Editing a minibinder against a blue-light sensor

A tyrosine on one of the target's strands meets the binder in two ways: its backbone pairs with a binder strand, and binder side chains gather against it. The target is a BLUF protein (sensor of blue light using FAD) from Roseobacteraceae, and the binder is a 70-residue miniprotein. All structures and outcomes here are computed rather than measured, so real binding may differ.

Target sequence: MGLYRLIYASTATDIDRDLLTNIIETSNRLNSKNYITGMMIFDNGYFLQLLEGERAFLTKRFLEISKDTHHNDIEILTCGPIHARLFTGWGARYLGSQGASSKILKRYQGGPEFNPYKFTSSNVEYLCLDMSTFAVSSNDVANKLSIAQ

Starting binder: RRRRYEIEVETPDGRRVIARIDADAGDMDFQVSLPRSSDDDDDDDDDLRRALREALRIAFRLLDDDDDDD

Structure prediction before any mutation:
Amino acid sequence: MGLYRLIYASTATDIDRDLLTNIIETSNRLNSKNYITGMMIFDNGYFLQLLEGERAFLTKRFLEISKDTHHNDIEILTCGPIHARLFTGWGARYLGSQGASSKILKRYQGGPEFNPYKFTSSNVEYLCLDMSTFAVSSNDVANKLSIAQ
Amino acid sequence: RRRRYEIEVETPDGRRVIARIDADAGDMDFQVSLPRSSDDDDDDDDDLRRALREALRIAFRLLDDDDDDD
Repeated sequence: MGLYRLIYASTATDIDRDLLTNIIETSNRLNSKNYITGMMIFDNGYFLQLLEGERAFLTKRFLEISKDTHHNDIEILTCGPIHARLFTGWGARYLGSQGASSKILKRYQGGPEFNPYKFTSSNVEYLCLDMSTFAVSSNDVANKLSIAQ
Repeated sequence: RRRRYEIEVETPDGRRVIARIDADAGDMDFQVSLPRSSDDDDDDDDDLRRALREALRIAFRLLDDDDDDD
């Protein structure tokens, strides 16, 4: 079994949209190159990131992530083998204070603030399952903007 | 009734960047499709980077309301 999942939390020091854009660009590029899937959640000054893939590639990614000075207090919440990927690609979620994604998080956190350091390894696995099946829903979109290049 | 948006920016080679926004709730779900494994040698693709930045720029404007985010 070659597939592993790594979930970590960290604390951002800056909340700059250029920073977030750069992080998303870099993560998408490196994940595609290394067949890493998953998601990143940013809320309340915290990151929660889930990575799925081959153990050696996950280890390299985590070491690179741990050297990034734009966050600190990095903590692995869980790491272990998995039977199958939950995600078909890598994506990011920016969560506001209210909304459907916030409702999913509230099943697993005890208060109104997102604080990923409070997740147990067990409940964070169930959070990942819920987030993997959640969509803001393309079927419920009232406004659609398509920009071709 | 809701201010829900889907922003899709497509690169010339068919890759798509999709952001879905619930502006009333402050949520965004951002994804990049993996269209084709074109070739392994166009990392740092300026088209993808531009599409990512455009989608996120629009998404953050929609999340922050229309009058004060630049």

That tyrosine is Tyr94. The binder's third strand runs alongside it, pairing with the target from Ala92 to Gly96, while its first strand pairs with the target from Asn143 to Gln149. The binder's helix lies against a target helix bearing Arg17, Thr21, Ile24 and Glu25. Each mutant is made from the best design so far and compared with it.

With binder proline 12 changed to histidine, predicted binding stays about level. Either loop residue rests against the target's Gln149, so the new ring seems to add little. A salt bridge from binder Glu6 to target Lys144 disappears, and the starting design is retained.

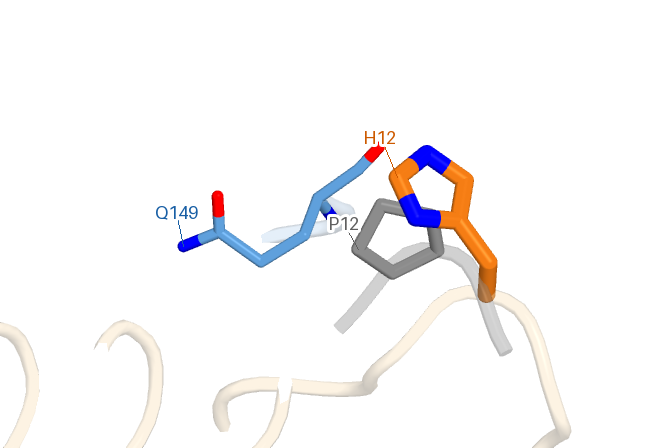
Proline 12 to histidine, with the old side chain in gray, the new one in orange and the target's Gln149 in blue. Throughout, dashed lines are the polar contacts of just the one model drawn; the description keeps to bonds found in a majority of the models.

The mutant taking binder aspartate 29 to leucine is predicted to be a stronger binder than the starting design. On the third strand, the aspartate forms a salt bridge with target Arg93. Leucine still touches Arg93 and also reaches the target's Met39, Ser132, Thr133 and Phe134, while binder Asp27 takes over the salt bridge. Covering this partly nonpolar patch plausibly outweighs the hydrogen bonds lost to target Gly96 and Ala100. Leu29 is carried forward.

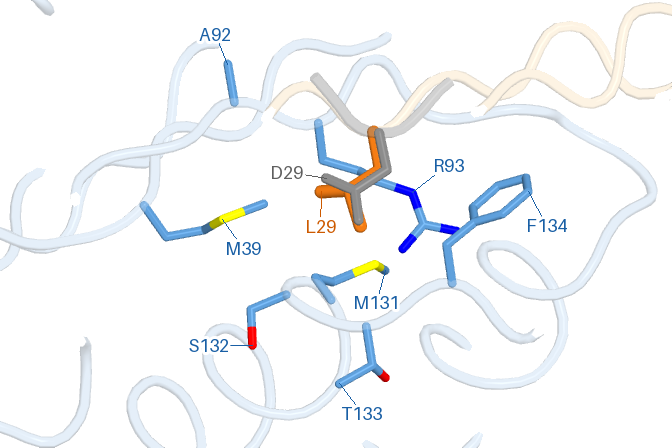
Aspartate 29 to leucine, with target Met39, Arg93, Ser132, Thr133 and Phe134.

For modelled binding, changing binder isoleucine 58 to tyrosine is probably detrimental. From the helix, isoleucine only grazes the target's Leu145 and Ile147, whereas tyrosine lies against both. However, binder Leu52 leaves target Asn28, and binder Arg53 loses a salt bridge to target Glu25. The larger ring may shift the helix, and the edit is dropped.

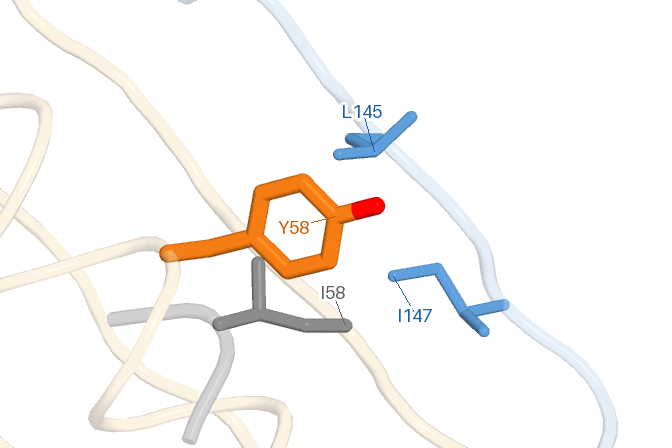
Isoleucine 58 to tyrosine, beside target Leu145 and Ile147.

Changing binder phenylalanine 60 to leucine is expected to weaken binding. The aromatic ring extends from the helix to the target's Arg17, Leu20 and Tyr94, while leucine finds no lasting contact. Being hydrophobic is apparently not enough here without the reach of the ring, so Phe60 stays.

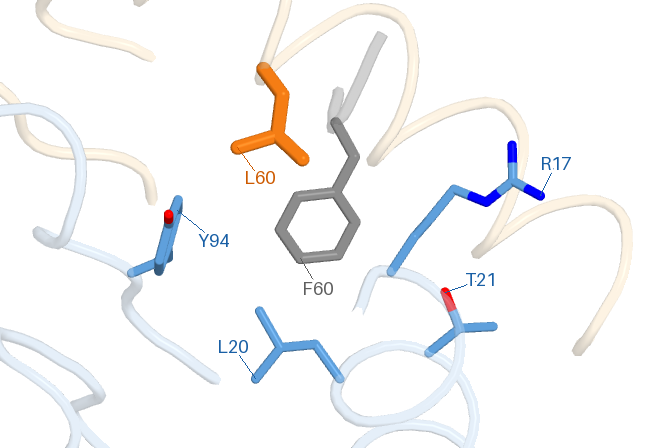
Phenylalanine 60 to leucine, with target Arg17, Leu20, Thr21 and Tyr94.

With binder leucine 56 changed to lysine, computed binding falls. One helical turn from Phe60, leucine sits against the target's Thr21 and Ile24. Lysine gives up both for a hydrogen bond to the backbone of target Arg17, probably poor compensation for the nonpolar contact. The edit is discarded.

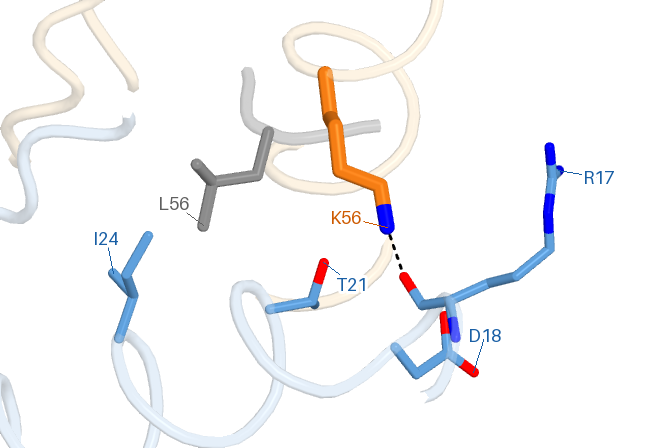
Leucine 56 to lysine, with target Arg17, Asp18, Thr21 and Ile24.

Against the best design so far, the mutant taking binder leucine 56 to methionine is predicted to be the weaker binder. Methionine keeps target Thr21 and Ile24 and adds Leu20, but elsewhere binder Asp27 loses its hydrogen bond to target Ser101 and binder Leu52 leaves target Asn28. A compact, branched side chain may fit better than a long, flexible one. Leu56 remains.

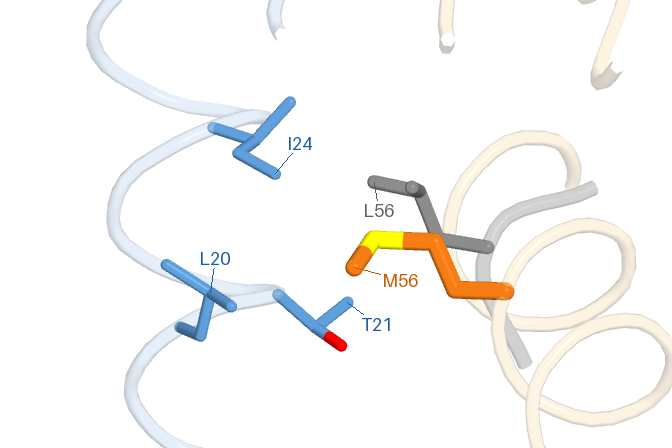
Leucine 56 to methionine, against target Leu20, Thr21 and Ile24.

Taken together, the binder edits glutamate 8 to aspartate, leucine 29 to phenylalanine, arginine 49 to histidine and leucine 56 to histidine are detrimental to predicted binding. Asp8 preserves the backbone pairing with target Leu145 and Ile147. Phe29 keeps target Met39 and Arg93 but trades Ser132 through Phe134 for Gly91, Ala92 and Val136. His49 lacks the arginine's salt bridge to target Glu25, and His56 leaves target Ile24 and hydrogen bonds to Tyr94. The loss cannot be assigned to any one edit, and none is kept.

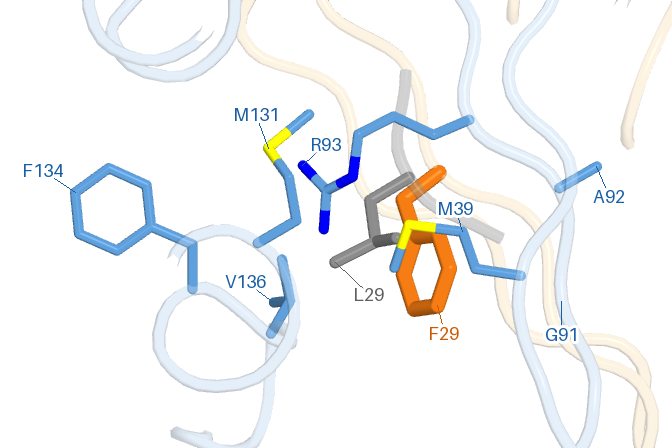
Leucine 29 to phenylalanine, with target Met39, Gly91, Ala92, Arg93 and Val136.

Changing binder leucine 29 to asparagine is expected to weaken binding greatly. The mutant cannot be placed reliably on the target, so its contacts are unknown. Asparagine is close to leucine in size but polar, which suggests that the patch around target Met39 and Phe134 rewards nonpolar character. Leu29 is retained.

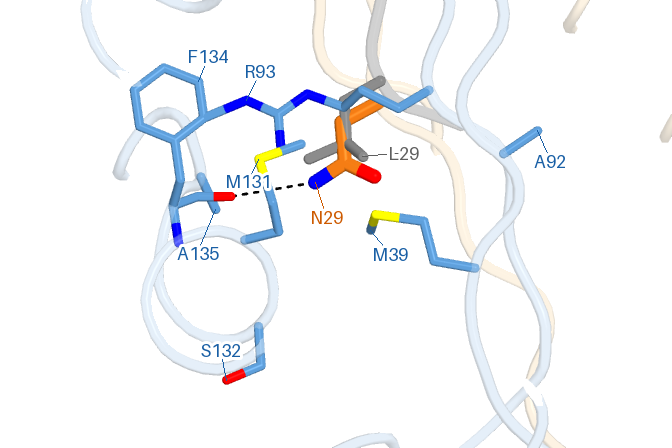
Leucine 29 to asparagine, with target Met39, Arg93, Ser132 and Phe134.

With binder aspartate 27 changed to methionine, predicted binding falls sharply. This third-strand aspartate forms a salt bridge with target Arg93 and a hydrogen bond with Ser101, whereas the mutant's position on the target is uncertain. Removing the arginine's charge partner is a likely cause, and Asp27 stays.

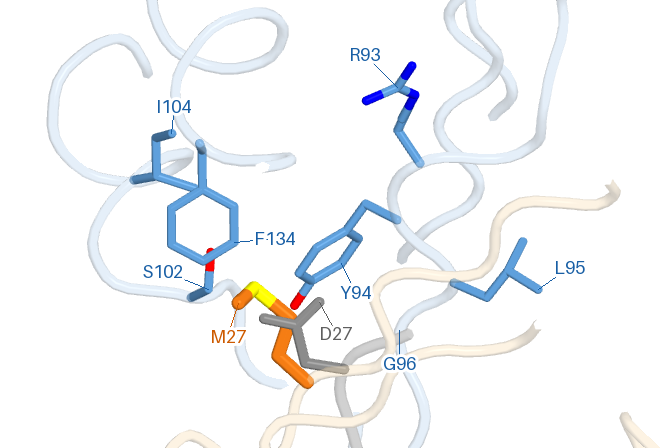
Aspartate 27 to methionine, with target Arg93, Tyr94, Leu95 and Gly96.

The mutant taking binder aspartate 43 to tryptophan is modelled as a weaker binder than the best design so far. This helix aspartate has no consistent contact with the target, and the mutant yields no trustworthy complex. The contacts do not explain the result, and the edit is set aside.

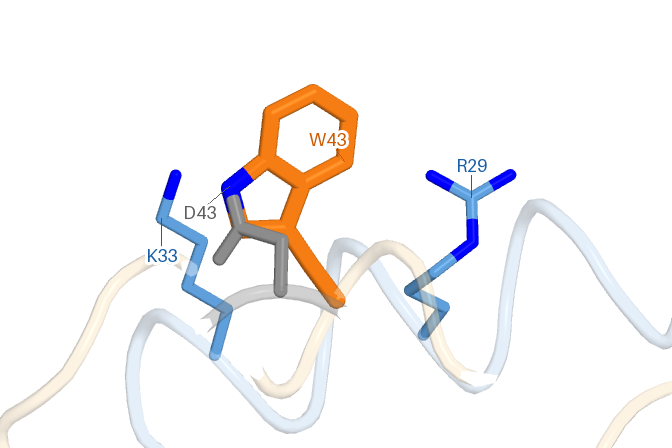
Aspartate 43 to tryptophan, with target Arg29 and Lys33.

For predicted binding, changing binder alanine 25 to glycine is detrimental. The backbone hydrogen bond of this loop residue moves from target Ser97 to Gly99, and nearby binder Asp27 loses its salt bridge to target Arg93. Glycine's flexibility may let the loop settle into a less useful shape. Ala25 is kept.

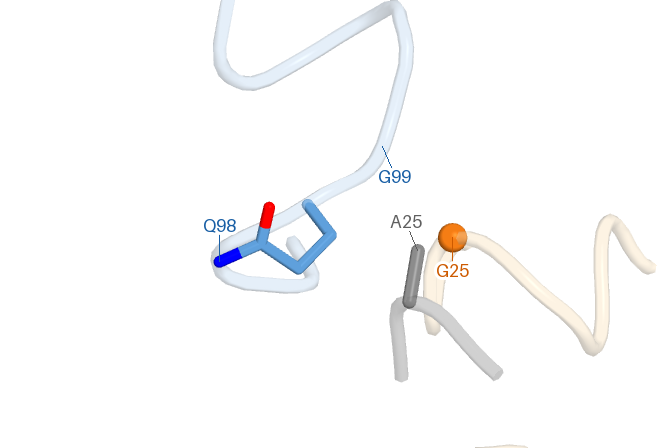
Alanine 25 to glycine, near target Gln98 and Gly99.

Changing binder arginine 20 to leucine is expected to weaken binding severely. The arginine reaches from the second strand to target Phe134, and no dependable arrangement emerges for the mutant. Arginine can lie favorably against an aromatic ring, but that contact alone hardly explains so large a loss. Arg20 remains.

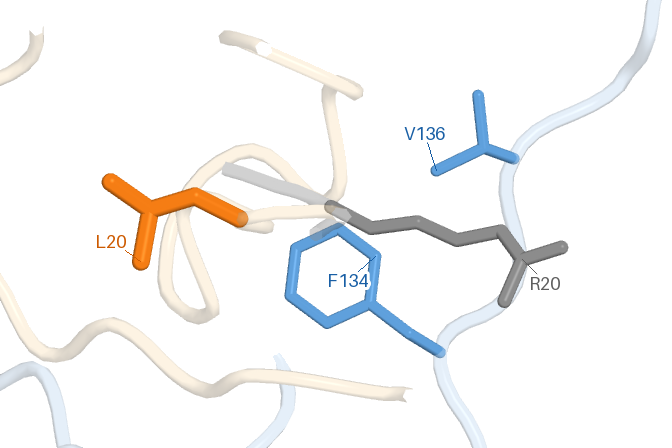
Arginine 20 to leucine, with the mutant laid onto the earlier design's pose beside target Phe134 and Val136.

With binder leucine 52 changed to lysine, computed binding rises. On the helix, leucine rests against the target's Glu25 and Asn28, both polar. Lysine preserves that packing and adds a salt bridge to Glu25 and a hydrogen bond to Asn28, which may account for the gain. Binder Gly26 also regains its backbone bond to target Gly96. Lys52 joins Leu29 in the best design so far.

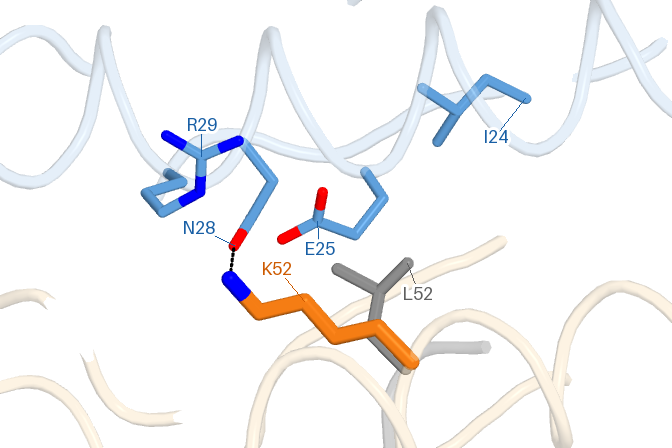
Leucine 52 to lysine, with target Ile24, Glu25, Asn28 and Arg29.

Compared with that design, the mutant taking binder phenylalanine 30 to leucine is predicted to bind more weakly. From the third strand, phenylalanine presses against target Ile24, Asn28 and Ala92, and its backbone pairs with Ala92. Leucine only brushes the target and loses that pairing. The ring seems to fill the space between the target's helix and strand, and it stays.

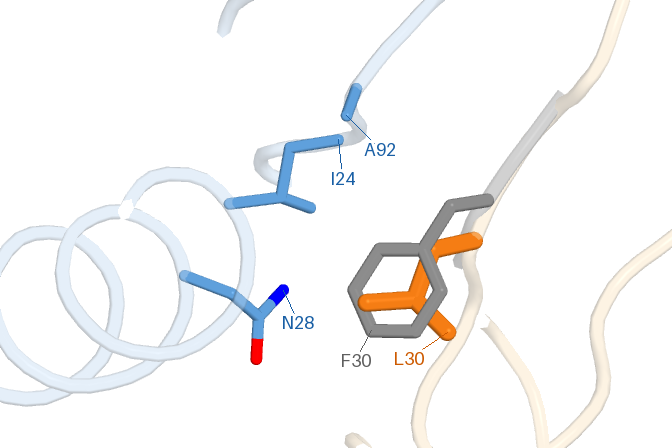
Phenylalanine 30 to leucine, with target Ile24, Asn28 and Ala92.

For modelled binding, changing binder lysine 52 to glutamate is strongly detrimental. Glutamate still touches target Glu25 and Asn28 and still hydrogen bonds to Asn28, but the salt bridge gives way to negative charges at close range. Repulsion from Glu25 is the likely cause, and the edit is dropped.

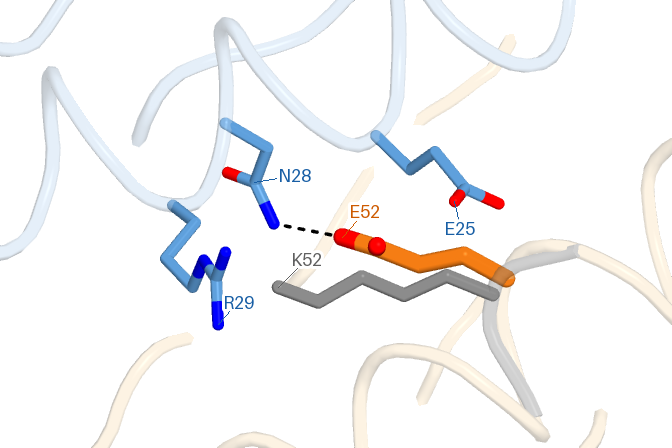
Lysine 52 to glutamate, with target Glu25, Asn28 and Arg29.

Changing binder lysine 52 to isoleucine is expected to improve binding. Isoleucine lies against target Glu25 and Asn28 without lysine's salt bridge or hydrogen bond, so those bonds appear dispensable. Elsewhere, binder Arg20, Ala25 and Leu29 regain contact with target Phe134, Ser97 and Ser132, respectively. The binder may seat better overall, but the local contacts do not explain why isoleucine outdoes both lysine and the original leucine. Ile52 is carried forward.

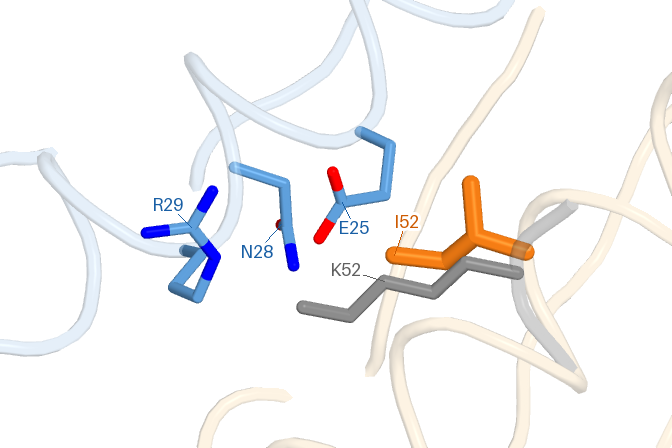
Lysine 52 to isoleucine, with target Glu25, Asn28 and Arg29.

With the binder edits isoleucine 21 to valine, methionine 28 to isoleucine, glutamine 31 to tryptophan and aspartate 45 to glutamate in place, predicted binding rises. Val21, on the second strand, skims target Phe134 as isoleucine does. On the third strand, Ile28 keeps methionine's backbone pairing and packing with target Tyr94, while Trp31 exchanges a hydrogen bond to the backbone of target Ser132 for light contact with Trp90 and Gly91. On the helix, Glu45 just reaches target Arg29 and Lys33, where aspartate has no regular partner. Binder Ile7 and Arg53 also gain contact with target Leu145 and Thr21, respectively. No single edit can be credited, and all four are kept.

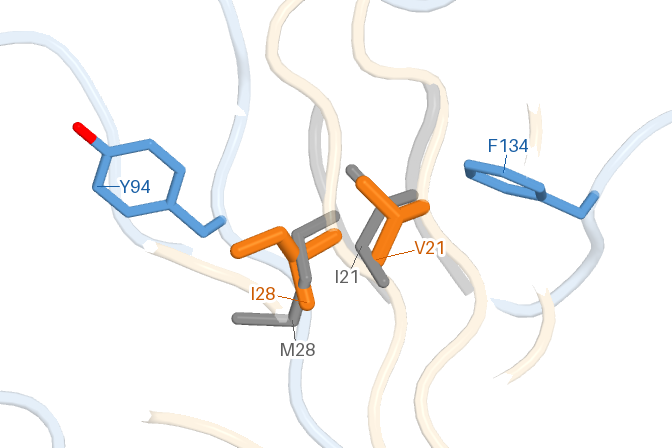
Methionine 28 to isoleucine and isoleucine 21 to valine, with target Tyr94 and Phe134.

This mutant is the best design overall and is predicted to bind far better than the start, with a confidently modelled interface. It differs from the start by Val21, Ile28, Leu29, Trp31, Glu45 and Ile52.

Final binder: RRRRYEIEVETPDGRRVIARVDADAGDILFWVSLPRSSDDDDDDEDDLRRAIREALRIAFRLLDDDDDDD

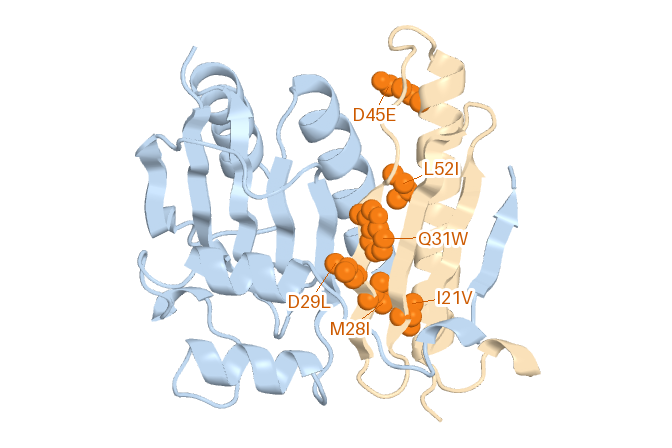
The whole final complex, with the target in pale blue, the binder in pale orange and side chains that differ from the start as orange spheres.

The predictions favor a binder that pairs its strands with the target along Ala92 to Gly96 and Asn143 to Gln149. On the binder's third strand, they favor aspartate at 27 for target Arg93 and Ser101, nonpolar leucine at 29 for the patch around target Met39 and Phe134, and an aromatic ring at 30 against target Ile24. Arginine at binder position 20 and alanine at 25 are worth preserving. On the binder's helix, they favor leucine at 56 against target Thr21 and Ile24, phenylalanine at 60 between target Arg17 and Tyr94, and isoleucine at 52, with lysine next best.

The same predictions argue against a negative charge at binder position 52, a polar residue at 29, removal of the carboxylate at 27, longer flexible chains at 56, and shrinking the rings at 30 or 60 to leucine. Tryptophan at 43 is also disfavored, as tyrosine at 58 probably is, even though that tyrosine touches the target more fully than the residue it replaces.